Minibinder recognition of a prolyl-tRNA synthetase associated domain

The binder covered a surface of loops and strands, edged by short helices, on a prolyl-tRNA synthetase associated domain-containing protein from Cohaesibacter. Nonpolar side chains lay there among basic and other polar ones.

Target sequence: MTNTQPENQPASRQDLLDFFASLNINTKTHDHEAVFTVDESHKIKQDLPGGHTKNLFLKDKKGNVILVVCINDTEVDLKSFHKKYACGRVSFGNADLLWERLGVRPGSVTPFALFNDRNEHKVQLVLDSHLLEWELLNFHPLENTATTAIARDDLLTFFKATGHEPTIVKLEKTEEAV

Starting binder, 74 residues: MSLLERMTEEDAEELFEKGSLEEIVEVLVEFSEEAPDDDELTQFLSNYANFPPGQTKEEAVNLIKRLIRKERAR

This is the structural model for those sequences.
Amino acid sequence: MTNTQPENQPASRQDLLDFFASLNINTKTHDHEAVFTVDESHKIKQDLPGGHTKNLFLKDKKGNVILVVCINDTEVDLKSFHKKYACGRVSFGNADLLWERLGVRPGSVTPFALFNDRNEHKVQLVLDSHLLEWELLNFHPLENTATTAIARDDLLTFFKATGHEPTIVKLEKTEEAV
Amino acid sequence: MSLLERMTEEDAEELFEKGSLEEIVEVLVEFSEEAPDDDELTQFLSNYANFPPGQTKEEAVNLIKRLIRKERAR
Repeated sequence: MTNTQPENQPASRQDLLDFFASLNINTKTHDHEAVFTVDESHKIKQDLPGGHTKNLFLKDKKGNVILVVCINDTEVDLKSFHKKYACGRVSFGNADLLWERLGVRPGSVTPFALFNDRNEHKVQLVLDSHLLEWELLNFHPLENTATTAIARDDLLTFFKATGHEPTIVKLEKTEEAV
Repeated sequence: MSLLERMTEEDAEELFEKGSLEEIVEVLVEFSEEAPDDDELTQFLSNYANFPPGQTKEEAVNLIKRLIRKERAR
């Protein structure tokens, strides 16, 4: 039976990879099983070079929808986020909003999903400044059973191609005073 | 009434017994709109976005119960 999904279906991993190819962006995708334990996650990170990331899908009551991308170890203070970025106080977007805007499920949040927002630009992109200190970065390719390595400059080219100009902020506290 | 105002600890126990971790976390996401200043909730959801396997249903439900108790104590 053919699917009955909306006409504008979310991108597949292959759609994303084809888009990278159209931009002359070379990536390397490593398939893995979905991770069930902290130890399994650490093993995958040890085997894959480059920075490992976390991706936070946020909203405020003013209608802003924001994807925040940072290095995995960054402790993000969401309570004060509105002091660093022009928005109201943020909370997490739910699974329905995530699907509507980015076409992915929880656990598969990735800046590559901005491909699904390339025509409407309803999601604002924020990058932690420490993210950009890495030359190679790892993200899910729209599925949580794989990890794709992309060069930092190619990631920025991808964002330009989807029409999402990033705002660069410093998300961690200013210094390790303690 | 918000979900945080309506939900009981008995509802949370039923969610633990019958729900998936993903379903339980969606309740916490909804709670985050009503408790934006709760540091434990914010940290849990931030970690979940990055590291779902490090979270358990028991941890998630215990957080739901704590937020319900905090709301009732107002």

Below, three-letter names denote target residues, and names spelled out denote binder residues. Initially, the binder's second and third helices rested against Phe92 and Leu78, acidic residues paired with Lys59, Lys79 and Arg89, and a loop reached Lys54 and Asn72. All structures and effects described here were computed, with the interface as the basis of comparison, and none was measured. Each mutant was compared with the baseline, the best design up to that point.

1. Changing leucine 45 to tryptophan, asparagine 50 to glycine and proline 53 to asparagine was predicted to be very harmful. No reliable binding arrangement emerged. Leucine, in helix 3, had rested on Phe92, while the loop asparagine had hydrogen-bonded to Asn72, which glycine has no side chain to do.

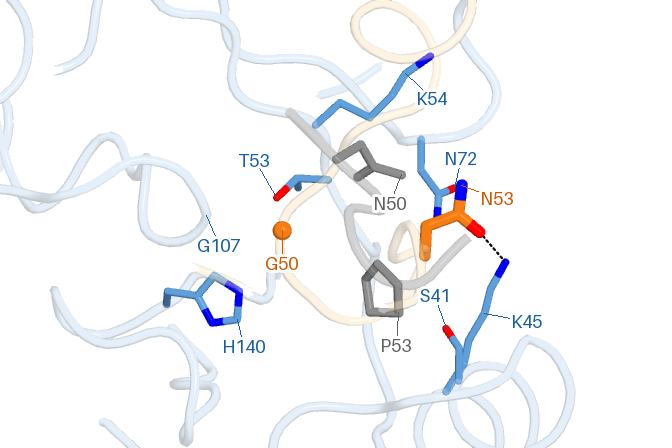
Asparagine 50 to glycine and proline 53 to asparagine near Thr53, Lys54 and Asn72, with old side chains gray, new ones orange and target residues blue. Here and below, any dashes link polar atoms that lie close in one sampled model; some don't hold up in repeat predictions, and the text doesn't count them.

2. With glutamate 26 to arginine, asparagine 50 to phenylalanine and phenylalanine 51 to aspartate, predicted affinity was lower. Arginine, in helix 2, lost glutamate's hydrogen bond to the Ala95 backbone. The new phenylalanine still lay against Lys54 but could not hydrogen-bond to Asn72, and aspartate only grazed Ser41, where the old ring had packed.

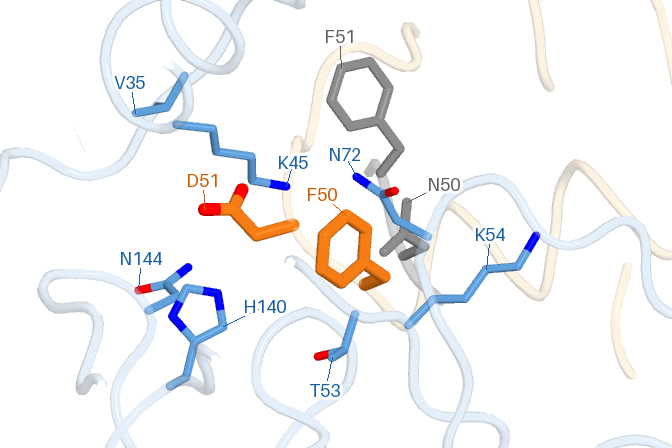
Asparagine 50 to phenylalanine and phenylalanine 51 to aspartate near Lys45, Lys54 and Asn72.

3. Mutating serine 32 to tyrosine, glutamate 33 to tyrosine and asparagine 50 to tyrosine was expected to reduce affinity sharply. The binder's placement became uncertain. Bulky rings replaced both the Lys59 salt-bridge partner and the amide that had bonded to Asn72.

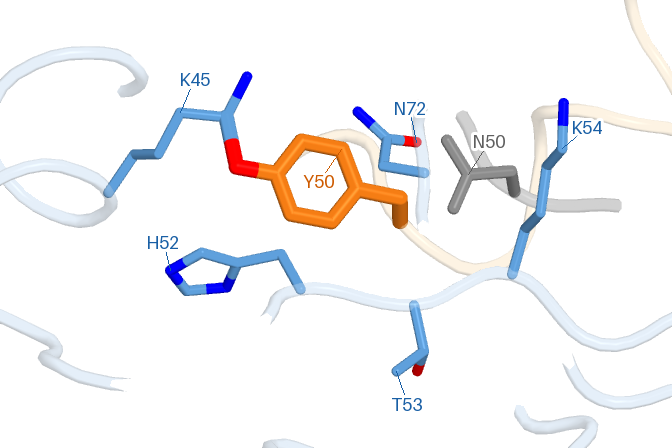
Asparagine 50 to tyrosine beside Thr53, Lys54 and Asn72.

4. Predicted binding was much weaker after glutamate 22 to glutamine and leucine 45 to phenylalanine. No dependable complex was modelled. Glutamate 22, in helix 2, had made no persistent contact, so suspicion fell on the rigid ring introduced beside Phe92.

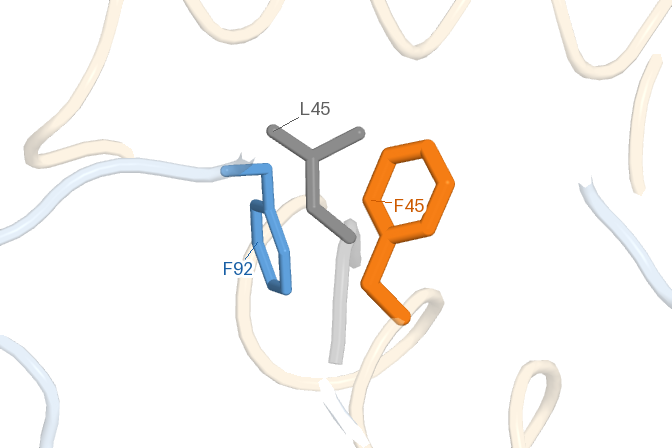
Leucine 45 to phenylalanine beside Phe92.

5. Together, glutamate 26 to tryptophan, glutamate 33 to lysine and leucine 45 to tyrosine were predicted to diminish binding greatly. The model gave no trustworthy orientation. Lysine might have repelled Lys59, while large rings replaced the partners of Ala95 and Phe92.

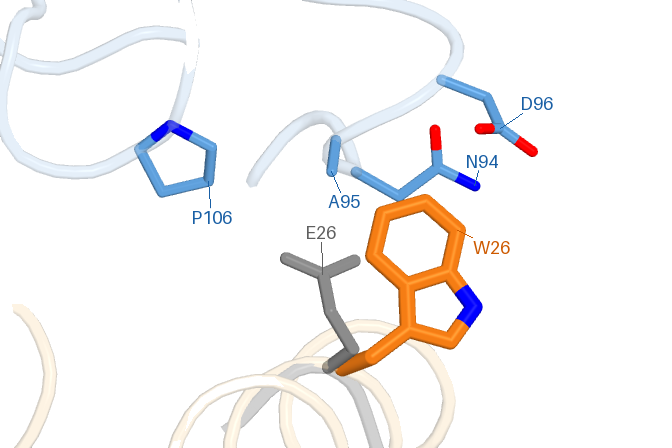
Glutamate 26 to tryptophan, laid onto the earlier pose near Asn94 and Ala95.

6. The combination of glutamate 33 to asparagine, leucine 45 to isoleucine and phenylalanine 51 to methionine was predicted to be helpful. Asparagine traded the Lys59 salt bridge for a hydrogen bond to Ser91, isoleucine stayed on Phe92, and methionine gave up the Ser41 contact. Elsewhere, glutamine 43 bonded to the Val76 backbone, asparagine 47 bonded to Lys54, and glutamate 22 met Pro106. No single mutation could be credited, and all three entered the baseline.

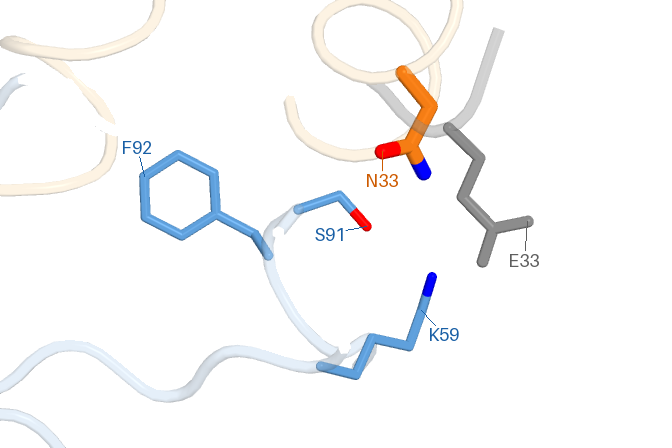
Glutamate 33 to asparagine with Lys59, Ser91 and Phe92.

7. Aspartate 37 to glutamate, with isoleucine 45 to leucine, was predicted to boost binding. In the loop after helix 2, aspartate had only brushed Lys79. Glutamate packed against it, hydrogen-bonded to it through the backbone and formed a salt bridge with Arg89, plausibly thanks to its longer reach. The restored leucine maintained the Phe92 contact. This mutant became the baseline.

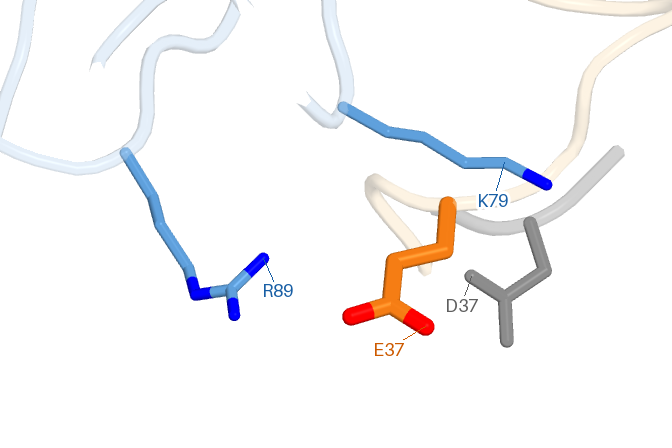
Aspartate 37 to glutamate with Lys79 and Arg89.

8. For glutamate 26 to aspartate, serine 46 to methionine and asparagine 47 to aspartate, predicted affinity was far lower. Aspartate 26 kept the Ala95 hydrogen bond but lost the packing on Asn94 and Ala95. In helix 3, methionine reached beyond Leu56 to Val76 and Phe92, yet aspartate 47 lost the bond to Lys54, despite its complementary charge. The binder also shifted.

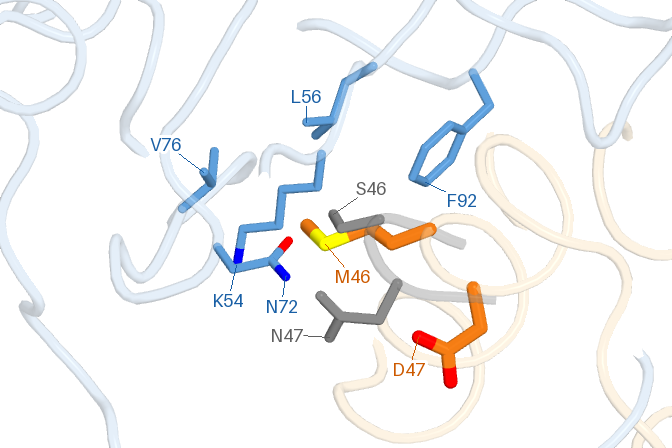
Serine 46 to methionine and asparagine 47 to aspartate among Lys54, Leu56, Val76 and Phe92.

9. Valine 29 to threonine and serine 32 to asparagine, both in helix 2, were expected to reduce affinity markedly. The complex could not be modelled with confidence. Serine had scarcely met the target, whereas valine had packed against Phe92 and Asn94, where threonine's hydroxyl may have been unwelcome.

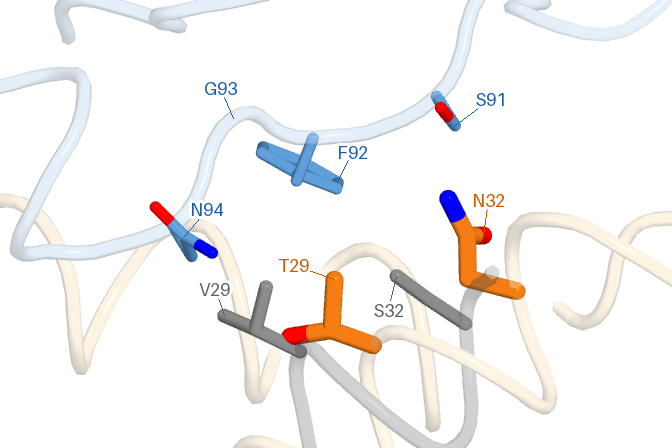
Valine 29 to threonine and serine 32 to asparagine along Ser91, Phe92 and Asn94.

10. Pairing leucine 45 to phenylalanine with asparagine 50 to aspartate left predicted binding much weaker. No convincing arrangement was found. Besides the added bulk near Phe92, the mutant lacked the amide hydrogen-bond donor at a position that had engaged Asn72 and the Thr53 backbone.

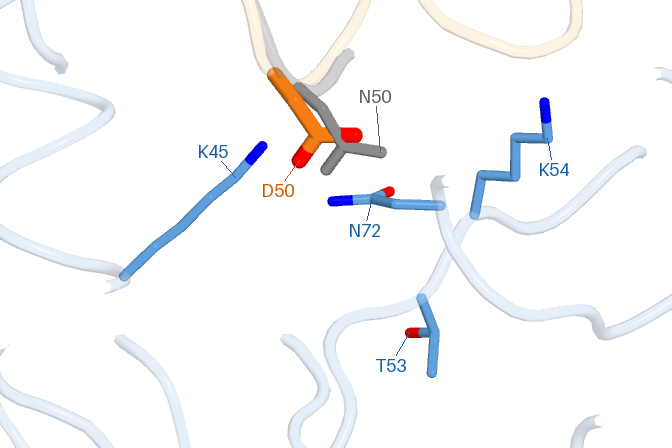
Asparagine 50 to aspartate, laid onto the earlier pose near Thr53 and Asn72.

11. Glutamate 37 to aspartate, proline 52 to aspartate and proline 53 to alanine were predicted to be highly harmful. Aspartate 37 retained the Arg89 salt bridge but lost the backbone bond to Lys79. Proline 52, in a loop, had lain across Val35 to Val38; its replacement left that patch for Lys45, and the binder moved. Losing this packing probably contributed.

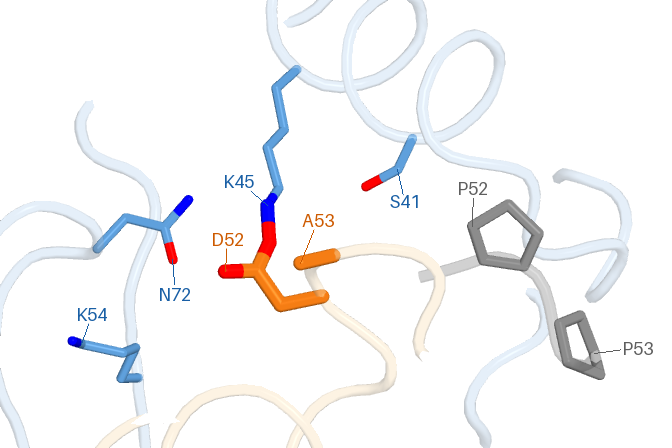
Proline 52 to aspartate and proline 53 to alanine near Ser41 and Lys45, with the old binder laid onto the new pose.

12. Predicted affinity was much lower with valine 29 to histidine, proline 52 to methionine and proline 53 to methionine. The binding mode was left unresolved. A polar ring replaced the valine that had touched Phe92, and flexible chains replaced rigid prolines at the start of helix 4.

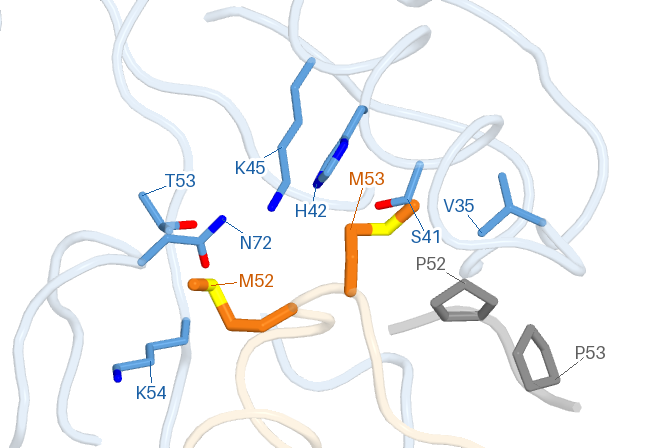
Proline 52 to methionine and proline 53 to methionine, laid onto the earlier pose near Val35 and Ser41.

13. Valine 29 to alanine, with serine 32 to asparagine, was predicted to diminish binding severely. The binder had no well-defined placement. Alanine may have been too small to fill valine's place against Phe92 and Asn94, although the shared asparagine mutation prevented a clean comparison with valine.

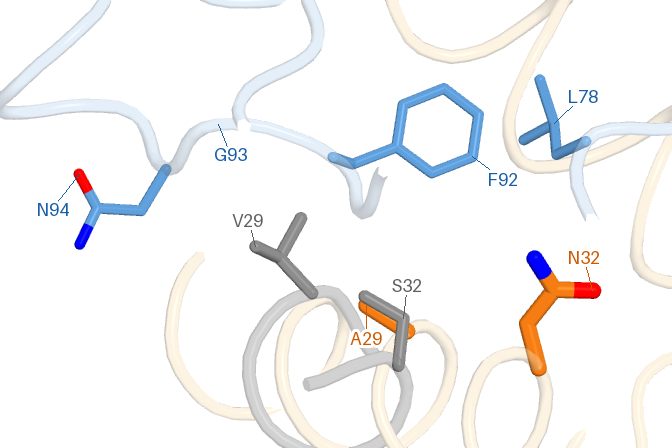
Valine 29 to alanine and serine 32 to asparagine near Phe92 and Asn94.

14. Introducing glutamate 26 to glutamine, valine 29 to threonine and glutamate 37 to arginine was expected to reduce affinity greatly. No credible complex resulted. Valine's nonpolar contact was again altered, and arginine put a positive charge where glutamate had faced Lys79 and Arg89.

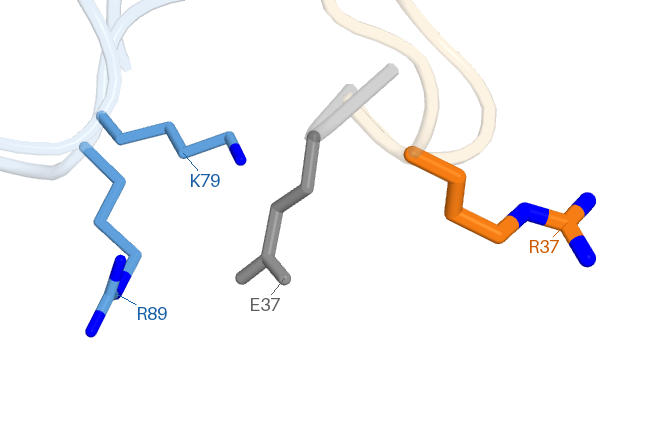
Glutamate 37 to arginine, laid onto the earlier pose beside Lys79 and Arg89.

15. With serine 32 to asparagine, asparagine 33 to glutamate and glycine 54 to alanine, predicted binding was stronger. Unlike serine, asparagine 32 packed on Ser91 and hydrogen-bonded to the Phe92 backbone. Glutamate exchanged hydrogen bonds to Lys59 and Ser91 for the Lys59 salt bridge. Alanine made no lasting contact, though it may have steadied helix 4. All three joined the baseline. Tolerance of asparagine 32 here implicated the loss of valine 29 in mutants 9 and 13.

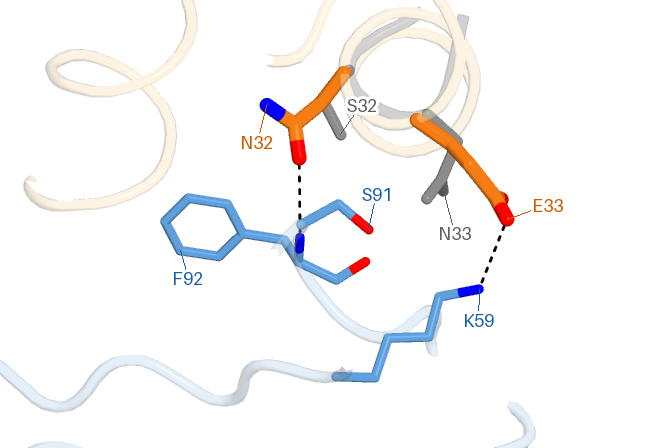
Asparagine 33 to glutamate and serine 32 to asparagine with Lys59, Ser91 and Phe92.

16. Proline 36 to threonine and leucine 45 to tyrosine were predicted to be very harmful. The loop lost a marginal contact with Val90, while tyrosine kept Phe92, reached Leu56 and hydrogen-bonded to the Phe57 backbone. These richer contacts did not explain the outcome.

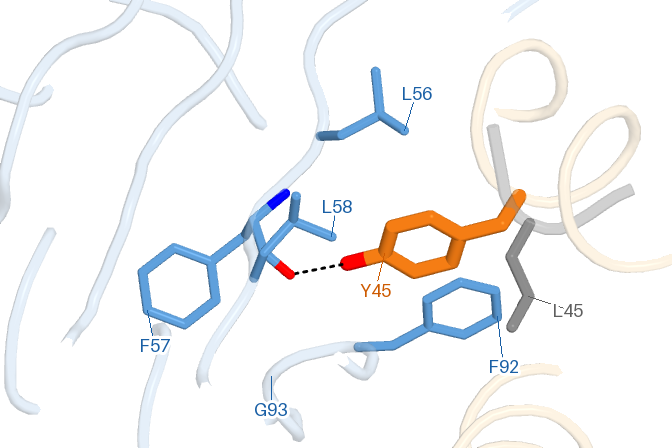
Leucine 45 to tyrosine among Leu56, Phe57 and Phe92.

17. After leucine 45 to phenylalanine, alanine 49 to leucine and methionine 51 to leucine, predicted affinity was far lower. Phenylalanine stayed on Phe92, and position 51 remained peripheral. Alanine had rested on Gly107; leucine 49 extended to Leu56, Phe57, Phe92 and Val109. The added bulk may have displaced the binder, which shifted and lost glutamate 22's salt bridge with Arg105 and glutamate 26's bond to Ala95.

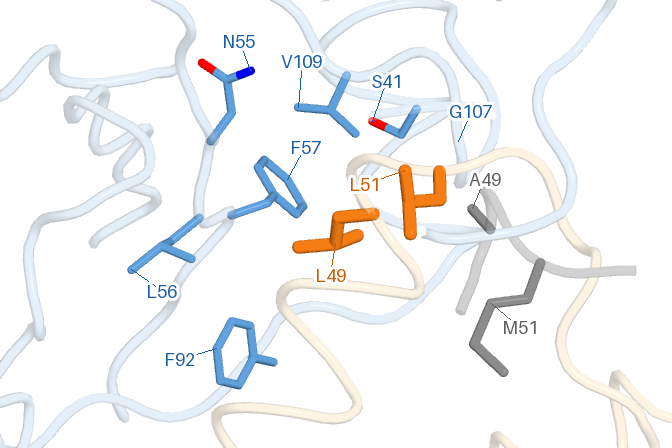
Alanine 49 to leucine and methionine 51 to leucine near Phe92, Gly107 and Val109, with the old binder laid onto the new pose.

18. Glutamate 22 to aspartate and proline 53 to glycine were predicted to diminish binding substantially. Aspartate kept the charge but lost both Arg105 and Pro106, apparently being too short. Glycine, like proline, only skimmed Val35 but may have loosened helix 4. The binder shifted, and glutamate 26 no longer packed on Asn94 and Ala95.

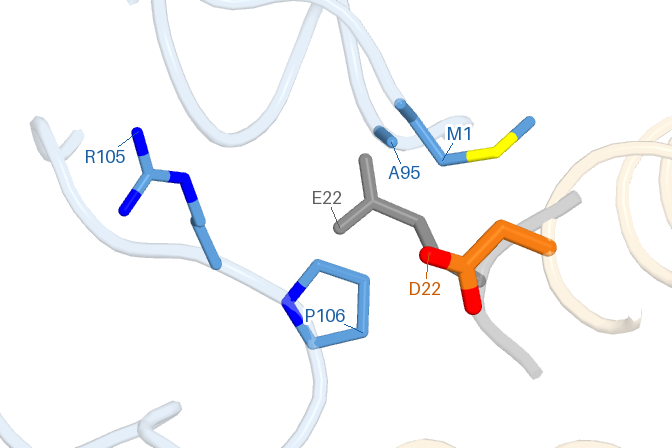
Glutamate 22 to aspartate near Arg105 and Pro106.

Mutant 15 was the best overall, with much stronger predicted binding than the starting design and a confidently modelled interface. Its net changes were serine 32 to asparagine, aspartate 37 to glutamate, phenylalanine 51 to methionine and glycine 54 to alanine.

Final sequence: MSLLERMTEEDAEELFEKGSLEEIVEVLVEFNEEAPEDDELTQFLSNYANMPPAQTKEEAVNLIKRLIRKERAR

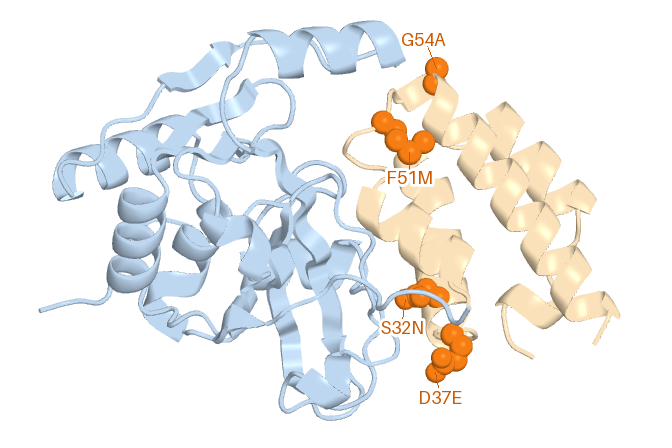
The final complex, with the target pale blue, the binder pale orange and side chains differing from the start as orange spheres.

The predictions favored modest aliphatic side chains against Phe92: valine at binder position 29 and leucine, or possibly isoleucine, at 45. Around them, they favored glutamates at 22, 33 and 37 to reach Arg105, Lys59 and Arg89, and at 26 for the Ala95 backbone. Neutral amides suited the hydrogen-bonding sites: 32 for the Phe92 backbone, 43 for the Val76 backbone, 47 for Lys54, and 50 for the Thr53 backbone and Asn72. Alanine 49 fitted against Gly107, and proline 52 covered Val35 to Thr37.

The predictions disfavored aromatic rings at 45, replacement of valine 29, asparagine 50 or the prolines at 52 and 53, and shortened or charge-reversed glutamates. Because mutations were always combined, these preferences remain inferences. Extra contacts from larger side chains did not by themselves raise predicted affinity.